# Side-chain swaps in a minibinder against a Pseudonocardia cobalamin biosynthesis protein

The target was a cobalamin biosynthesis protein from Pseudonocardia, or possibly one domain of it. Its site combined a valine-rich helical surface with loops carrying several basic residues.

Target sequence: MSGARFVVGLGCRRGVDAADVEAVVRALLEHHGVDRDTVQSYATLDARADEPGLRAVVGDALRTYSSRQLASVSVPNPSTRVSDAVGTPSVAEAAALYAAGELASPGSTVELIGEKLAGTGATAALARISATSAGTPSHG

Starting binder, 81 residues in four helices: PNLEEMELDEAIEYLSNKYGVKEKEIVAILAFYVADYLGLEDAKKKFEKRKDEIYEKYGVDSEEFEKEIKELSDIVIKKYF

Folding the sequences together gives this model.
Amino acid sequence: MSGARFVVGLGCRRGVDAADVEAVVRALLEHHGVDRDTVQSYATLDARADEPGLRAVVGDALRTYSSRQLASVSVPNPSTRVSDAVGTPSVAEAAALYAAGELASPGSTVELIGEKLAGTGATAALARISATSAGTPSHG
Amino acid sequence: PNLEEMELDEAIEYLSNKYGVKEKEIVAILAFYVADYLGLEDAKKKFEKRKDEIYEKYGVDSEEFEKEIKELSDIVIKKYF
């Protein structure tokens, strides 16, 4: 069965409105032409695991990760003196990649799709899990 | 000068030189705004205390400084967080 699966990584402020989370998720998926039904999971920082506005949008499909787990992920925006001081990289991008990596079967590829999208109070990033890599197989 | 067009390290140096605040302390103030954005409560409390100490130390609690440091914090959040 061909067809990519997706993970949406989210960063958000405390007290974010559910409408703002929904808006950035919708905008991200529309920008990339991704059907929400193909989003296998959402992912964020563990500090936001119980954030009501976030949970209202993503429900039980939320995976959470510590700042240390997210710091292990290479993201397009490398660490800065500010991210080092805070101890957390780009949460949306790192969480999307980390969760996609956990969900990927052997032989699958994981990649960020485009740039993260910043909305009001929330940021979203999209990772794709591809069962076969078009033009870049794991074995020759 | 347009902060959005500067590299982050350049913007930090610019504000440091303009207001006489060490770069490390500019970074600490930015870290407060980022921790607040992300909801990292322990980090937010830590950096809020640092921010208040820095403002008192340098006397930079001015509308001009607040405008520029908040502008830079928004750029940092958008680009890196």

Binder helix 2 lay along target R81, V82 and V86, while the binder's C-terminal end reached target K116 and A118. Every structure and binding outcome here was predicted by a computer model, and none was measured. Each variant was built on and compared with the best design so far, called the template.

## Y37W

Binder Y37, in helix 2, rested against target R13. With tryptophan in its place, computed binding went up sharply, and this variant became the template. W37 kept R13, added target G11, C12 and G121, and made a backbone hydrogen bond to target R48. The larger ring probably covered more of these loops, where glycines leave the backbone accessible.

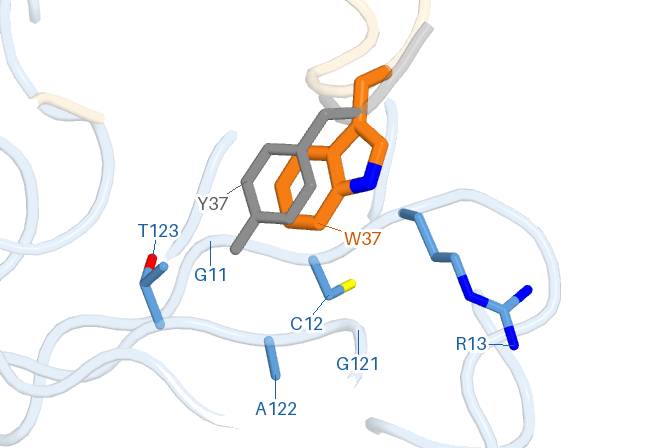
Y37W near target G11, C12, R13 and G121, with the old side chain gray, the new one orange and target residues blue. Throughout, dashed lines are the polar contacts of just the one model drawn; only those that persist from model to model count as bonds in the text.

## V27T

This swap put threonine in place of binder V27, which touched target R81 and V82 from helix 2. Predicted affinity hardly moved, and the template stayed. T27 kept both contacts, suggesting that a similarly shaped side chain could serve even with a hydroxyl.

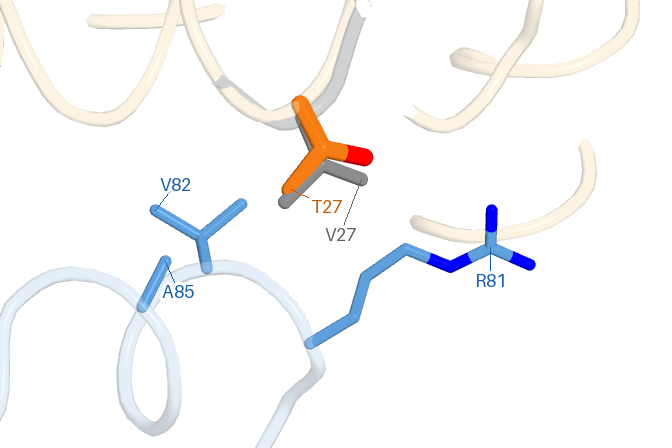
V27T beside target R81, V82 and A85.

## L40H+K78L+F81P

Binder loop residue L40 lay against target L45 and T88, and binder K78 met target K116 and A118. The binder's terminal F81 covered target V82, S83 and V86 and hydrogen-bonded through its backbone to S90 and V91. The variant was predicted to bind far more weakly.

H40 and P81 only grazed the target, while L78 shifted to target G121 and T123. Proline lacks both an aromatic ring and a backbone NH, a plausible cause, though the swaps were not separated.

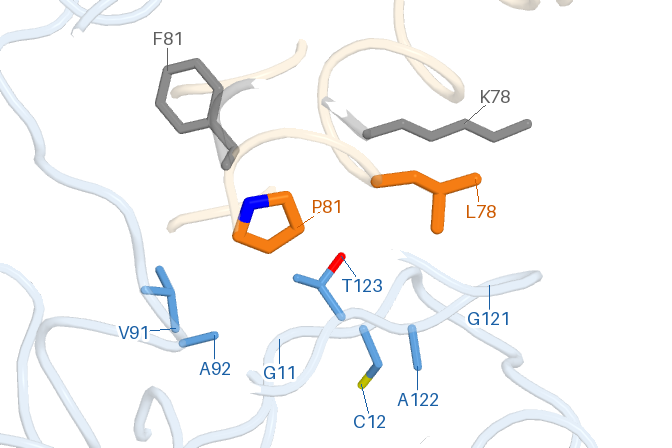
F81P and K78L with target V91, G121 and T123.

## D9N

In helix 1, binder D9 formed a salt bridge with target R81. Asparagine left computed binding about level and was not kept. N9 scarcely reached the arginine, so the bridge seemed dispensable, perhaps because binder E23 also paired with it.

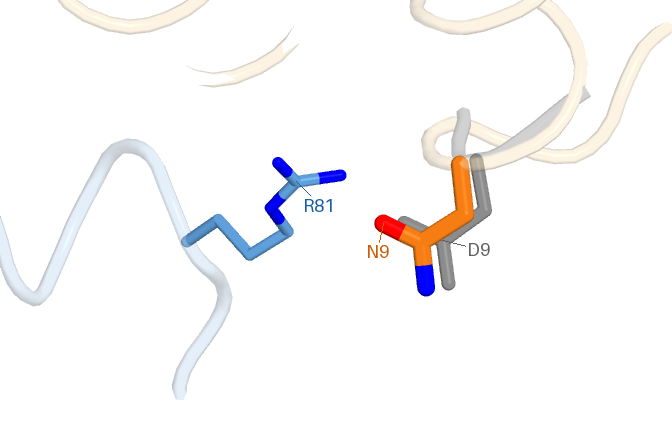
D9N beside target R81.

## L30Y+W37H+G39F

Binder L30 contacted target V82, W37 covered the target loops around C12 and G121, and G39 sat lightly by target L45, A47 and R48. By the model, this variant was much less likely to bind. It could not be placed reliably, so no new contacts could be read. Crowding at binder positions 30 and 39 or the smaller ring at 37 may have contributed.

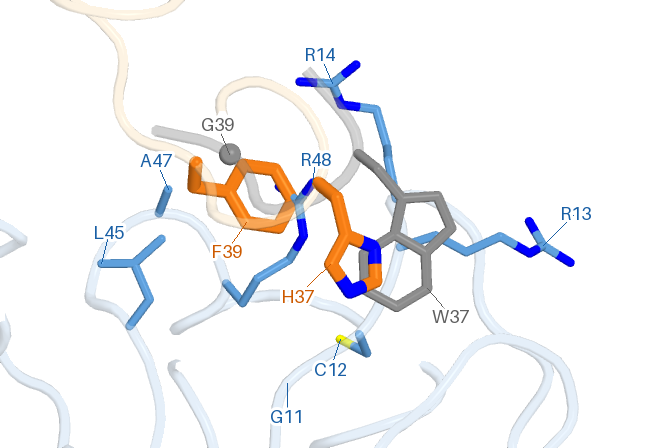
W37H and G39F laid onto the template's pose, near target R13, L45, A47 and R48.

## E7S

Binder E7 sat in a loop with no lasting target contact. Serine made no appreciable difference to predicted affinity, and the template was retained. S7 also stayed clear of the target, as would fit a position outside the interface.

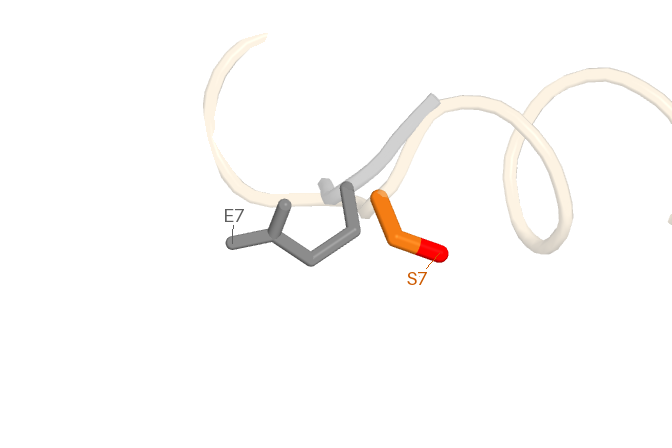
E7S, with no target residue close enough to draw.

## N17K+V27I+W37Y

Binder N17, in helix 1, was off the interface, V27 touched target R81 and V82, and W37 spanned target G11 to R13 and G121. Computed binding fell steeply with these swaps.

K17 remained out of contact and I27 kept valine's partners, but Y37 only brushed the loops. Backbone hydrogen bonds from the binder's C-terminal end to target K116 and V91 also disappeared. Losing the tryptophan was the likeliest cause.

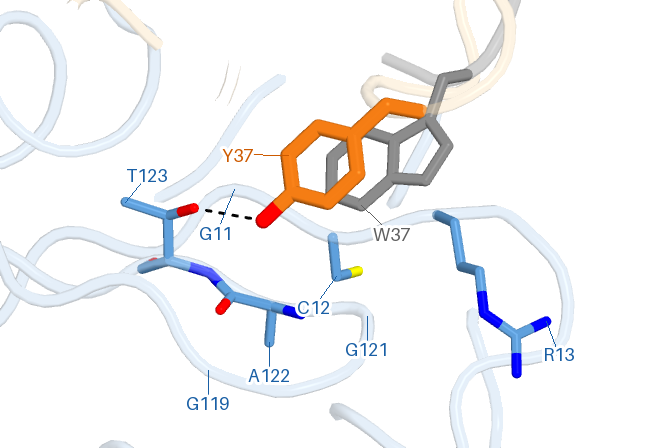
W37Y among target G11, C12, R13 and G121.

## W37Y+D52E+E56K

Here the replacement of loop-covering binder W37 came with swaps at D52 and E56, helix 3 residues with no stable target partner. Predicted affinity decreased greatly.

E52 and K56 made no steady contacts either. Y37 touched target R13 and hydrogen-bonded to it and to T123, yet no longer covered G11, C12 or G121. The new polar bonds apparently could not replace the broader ring.

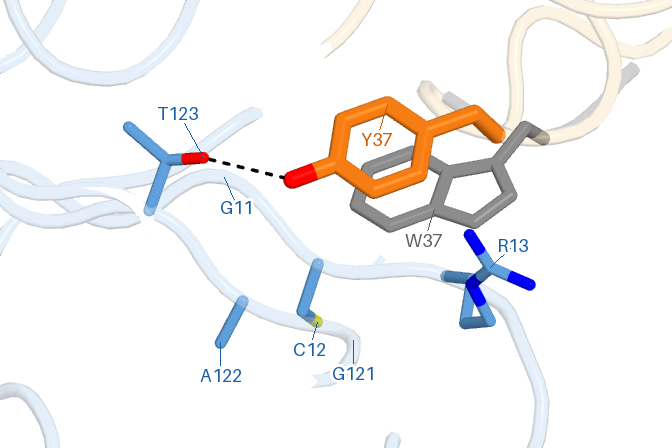
W37Y with target R13, G121 and T123.

## A43V+F47W+E63P

In helix 3, binder A43 just reached target V86, and F47 leaned on target A85. Binder E63, in helix 4, had no steady contact. The combination was computed to be favorable and became the template, carrying W37 with it.

V43 settled against target V86, and W47 kept target A85 while hydrogen-bonding to its backbone. P63 stayed off the interface. Elsewhere, binder A31 gained target A85, binder Y80 moved to target N77 and S79, and some contacts with target T80 and V82 lapsed. Fuller coverage of the target helix may explain the gain, but no single swap can be credited.

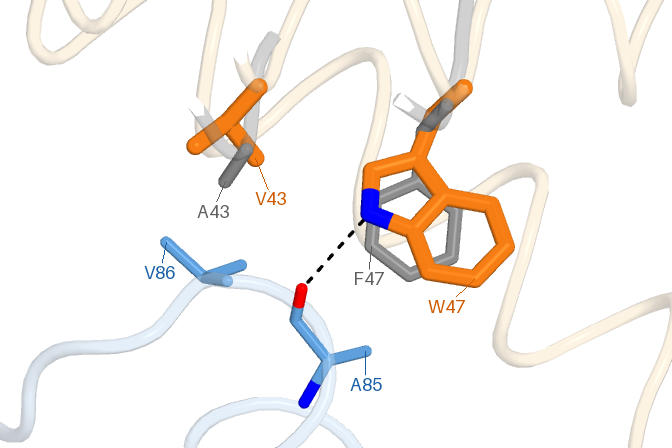
F47W and A43V beside target A85 and V86.

## D36E+G39E+V43P

Binder D36 and G39 both skimmed target R48, and V43 sat against target V86. The model made this variant far less likely to bind.

E39 formed salt bridges with target R14 and R48, but E36 had no stable partner, P43 largely left target V86, and W37 lost target G11 and G121. Proline may have disturbed helix 3, or the loop may have needed glycine's flexibility.

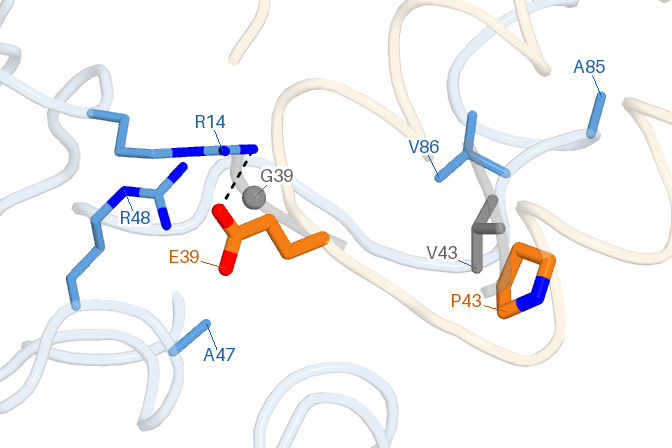
G39E and V43P with target R14, R48 and V86.

## W37Y+D42E+V43A

Binder W37 now covered target A122 as well as its earlier partners, D42 had no steady contact, and V43 met target V86. Computed binding dropped by a wide margin.

Y37 held target C12, R13 and R48 but gave up G11, G121 and A122, while neither E42 nor A43 engaged the target. Both returns to starting residues removed packing, and they probably shared the cost.

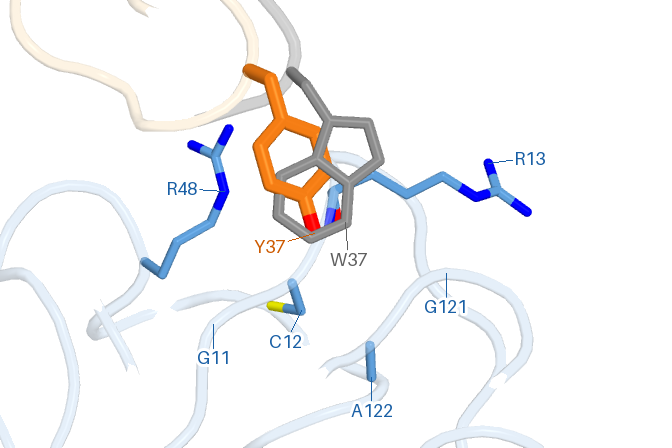
W37Y near target C12, R13, R48 and G121.

## V43I+Y80R+F81W

Binder V43 touched target V86, Y80 lay along target N77 to S79, and F81 nestled among target V82, S83, T88 and P89. Together the swaps were computed to be strongly unfavorable.

I43 kept its contact, R80 hydrogen-bonded to the backbone of target N77 and P78, and W81 spread across more of the site. However, the backbone pairing with target S90 and V91 was gone, and W37 lost target G11, G121 and A122. A bulkier terminus may have shifted the binder.

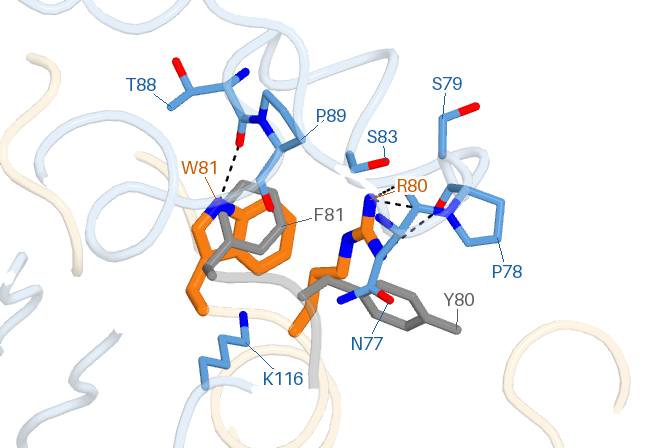
F81W and Y80R with target N77, P78, T88 and P89.

## D36E+E41W+V43I

Binder D36 lightly touched target R48, E41 in helix 3 formed a salt bridge with target R14, and V43 contacted target V86. Much weaker binding was predicted for this variant.

E36 and I43 kept similar contacts, whereas W41 only grazed target R14. The lost charge pair was a plausible cause, although isoleucine may also have fitted less well than valine.

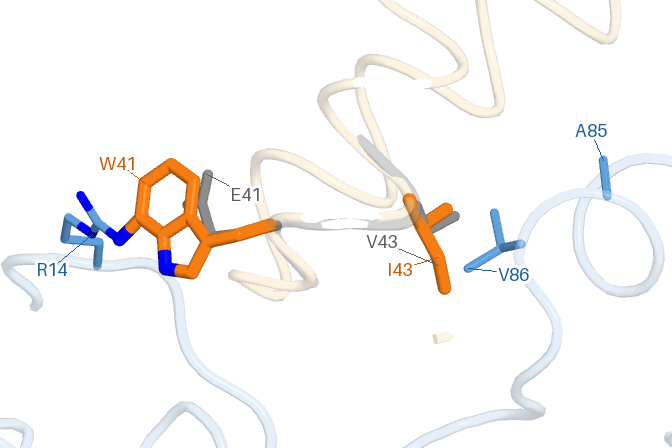
V43I and E41W near target R14, A85 and V86.

## L38T+K79W+Y80G

Binder L38 rested on target V91, the K79 backbone bonded to target K116, and Y80 lined target N77 to S79. Predicted affinity decreased sharply.

All three new residues made only glancing contacts, and binder F81 lost target V82 and its backbone bond to V91. Removing leucine's nonpolar bulk and tyrosine's ring probably loosened this part of the interface.

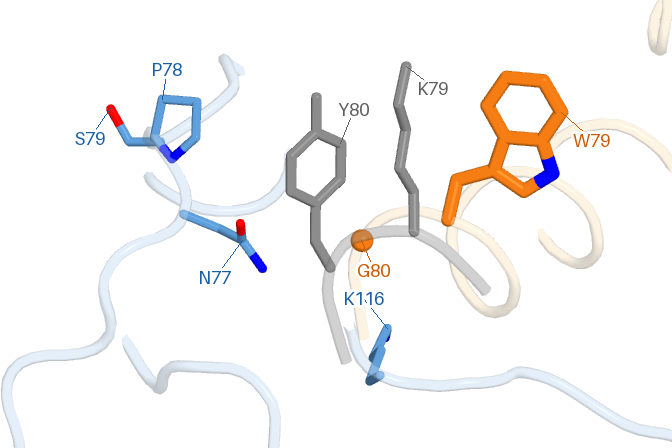
Y80G and K79W with target N77, P78, S79 and K116.

## V34K+V43I+W47F

Binder V34, in helix 2, and V43 both pressed against target V86, while W47 engaged target A85. Computed binding went far down, and the model found no dependable arrangement for the complex. A charged lysine facing a nonpolar valine was a reasonable suspect, but there were no contacts to check this against.

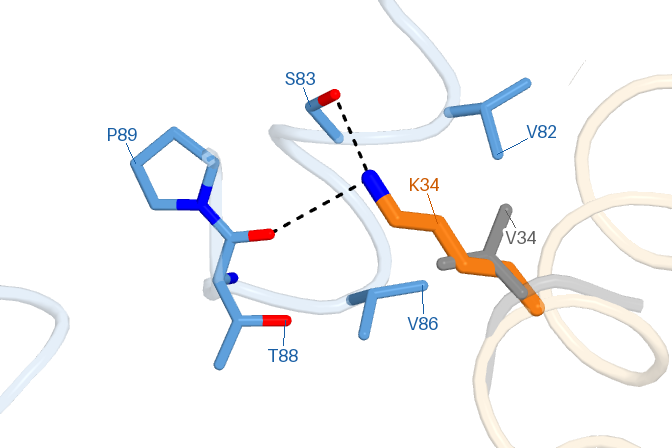
V34K near target V82, V86 and T88.

## K78A

Binder K78, in helix 4, lay against target A118. With alanine, the design was predicted to bind more weakly, and the template stayed.

A78 made a backbone hydrogen bond to target K116 but lost A118. Binder Y80 also left target N77 and S79, and F81 lost its backbone bond to target V91. Lysine's long aliphatic stem may have helped seat the terminus.

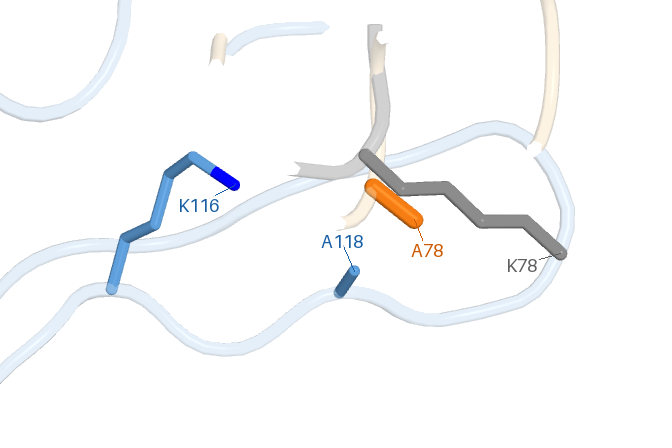
K78A beside target K116 and A118.

## The final design and what the target wants

The best design was Y37W+A43V+F47W+E63P, predicted to bind far more tightly than the starting binder.

Final sequence: PNLEEMELDEAIEYLSNKYGVKEKEIVAILAFYVADWLGLEDVKKKWEKRKDEIYEKYGVDSPEFEKEIKELSDIVIKKYF

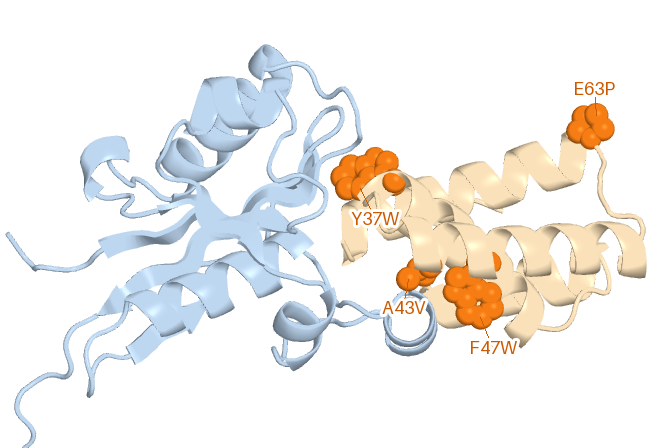
The final complex, with the target pale blue, the binder pale orange and side chains changed from the start as orange spheres.

The predictions most clearly favored tryptophan at binder position 37, spanning the target loops at G11 to R13 and G121. Along the target helix from V82 to V86, they favored a nonpolar face of binder L30, V34, V43 and W47, although the last two arrived together with P63. The preferred design also kept leucines at 38 and 40, acidic E41 opposite target R14, and a terminus with long K78 and aromatic Y80 and F81. Of that last group, only K78 was tested alone.

Binder positions 7, 9 and 27 each tolerated a small polar replacement. The predictions argued against smaller rings at 37 and alanine at 78 and, less certainly because the swaps were combined, against charge at 34, bulk at 30 or 39, proline at 43 and replacement of the terminal aromatics. Added hydrogen bonds or salt bridges did not rescue computed binding in variants where position 37 lost its coverage of the target loops.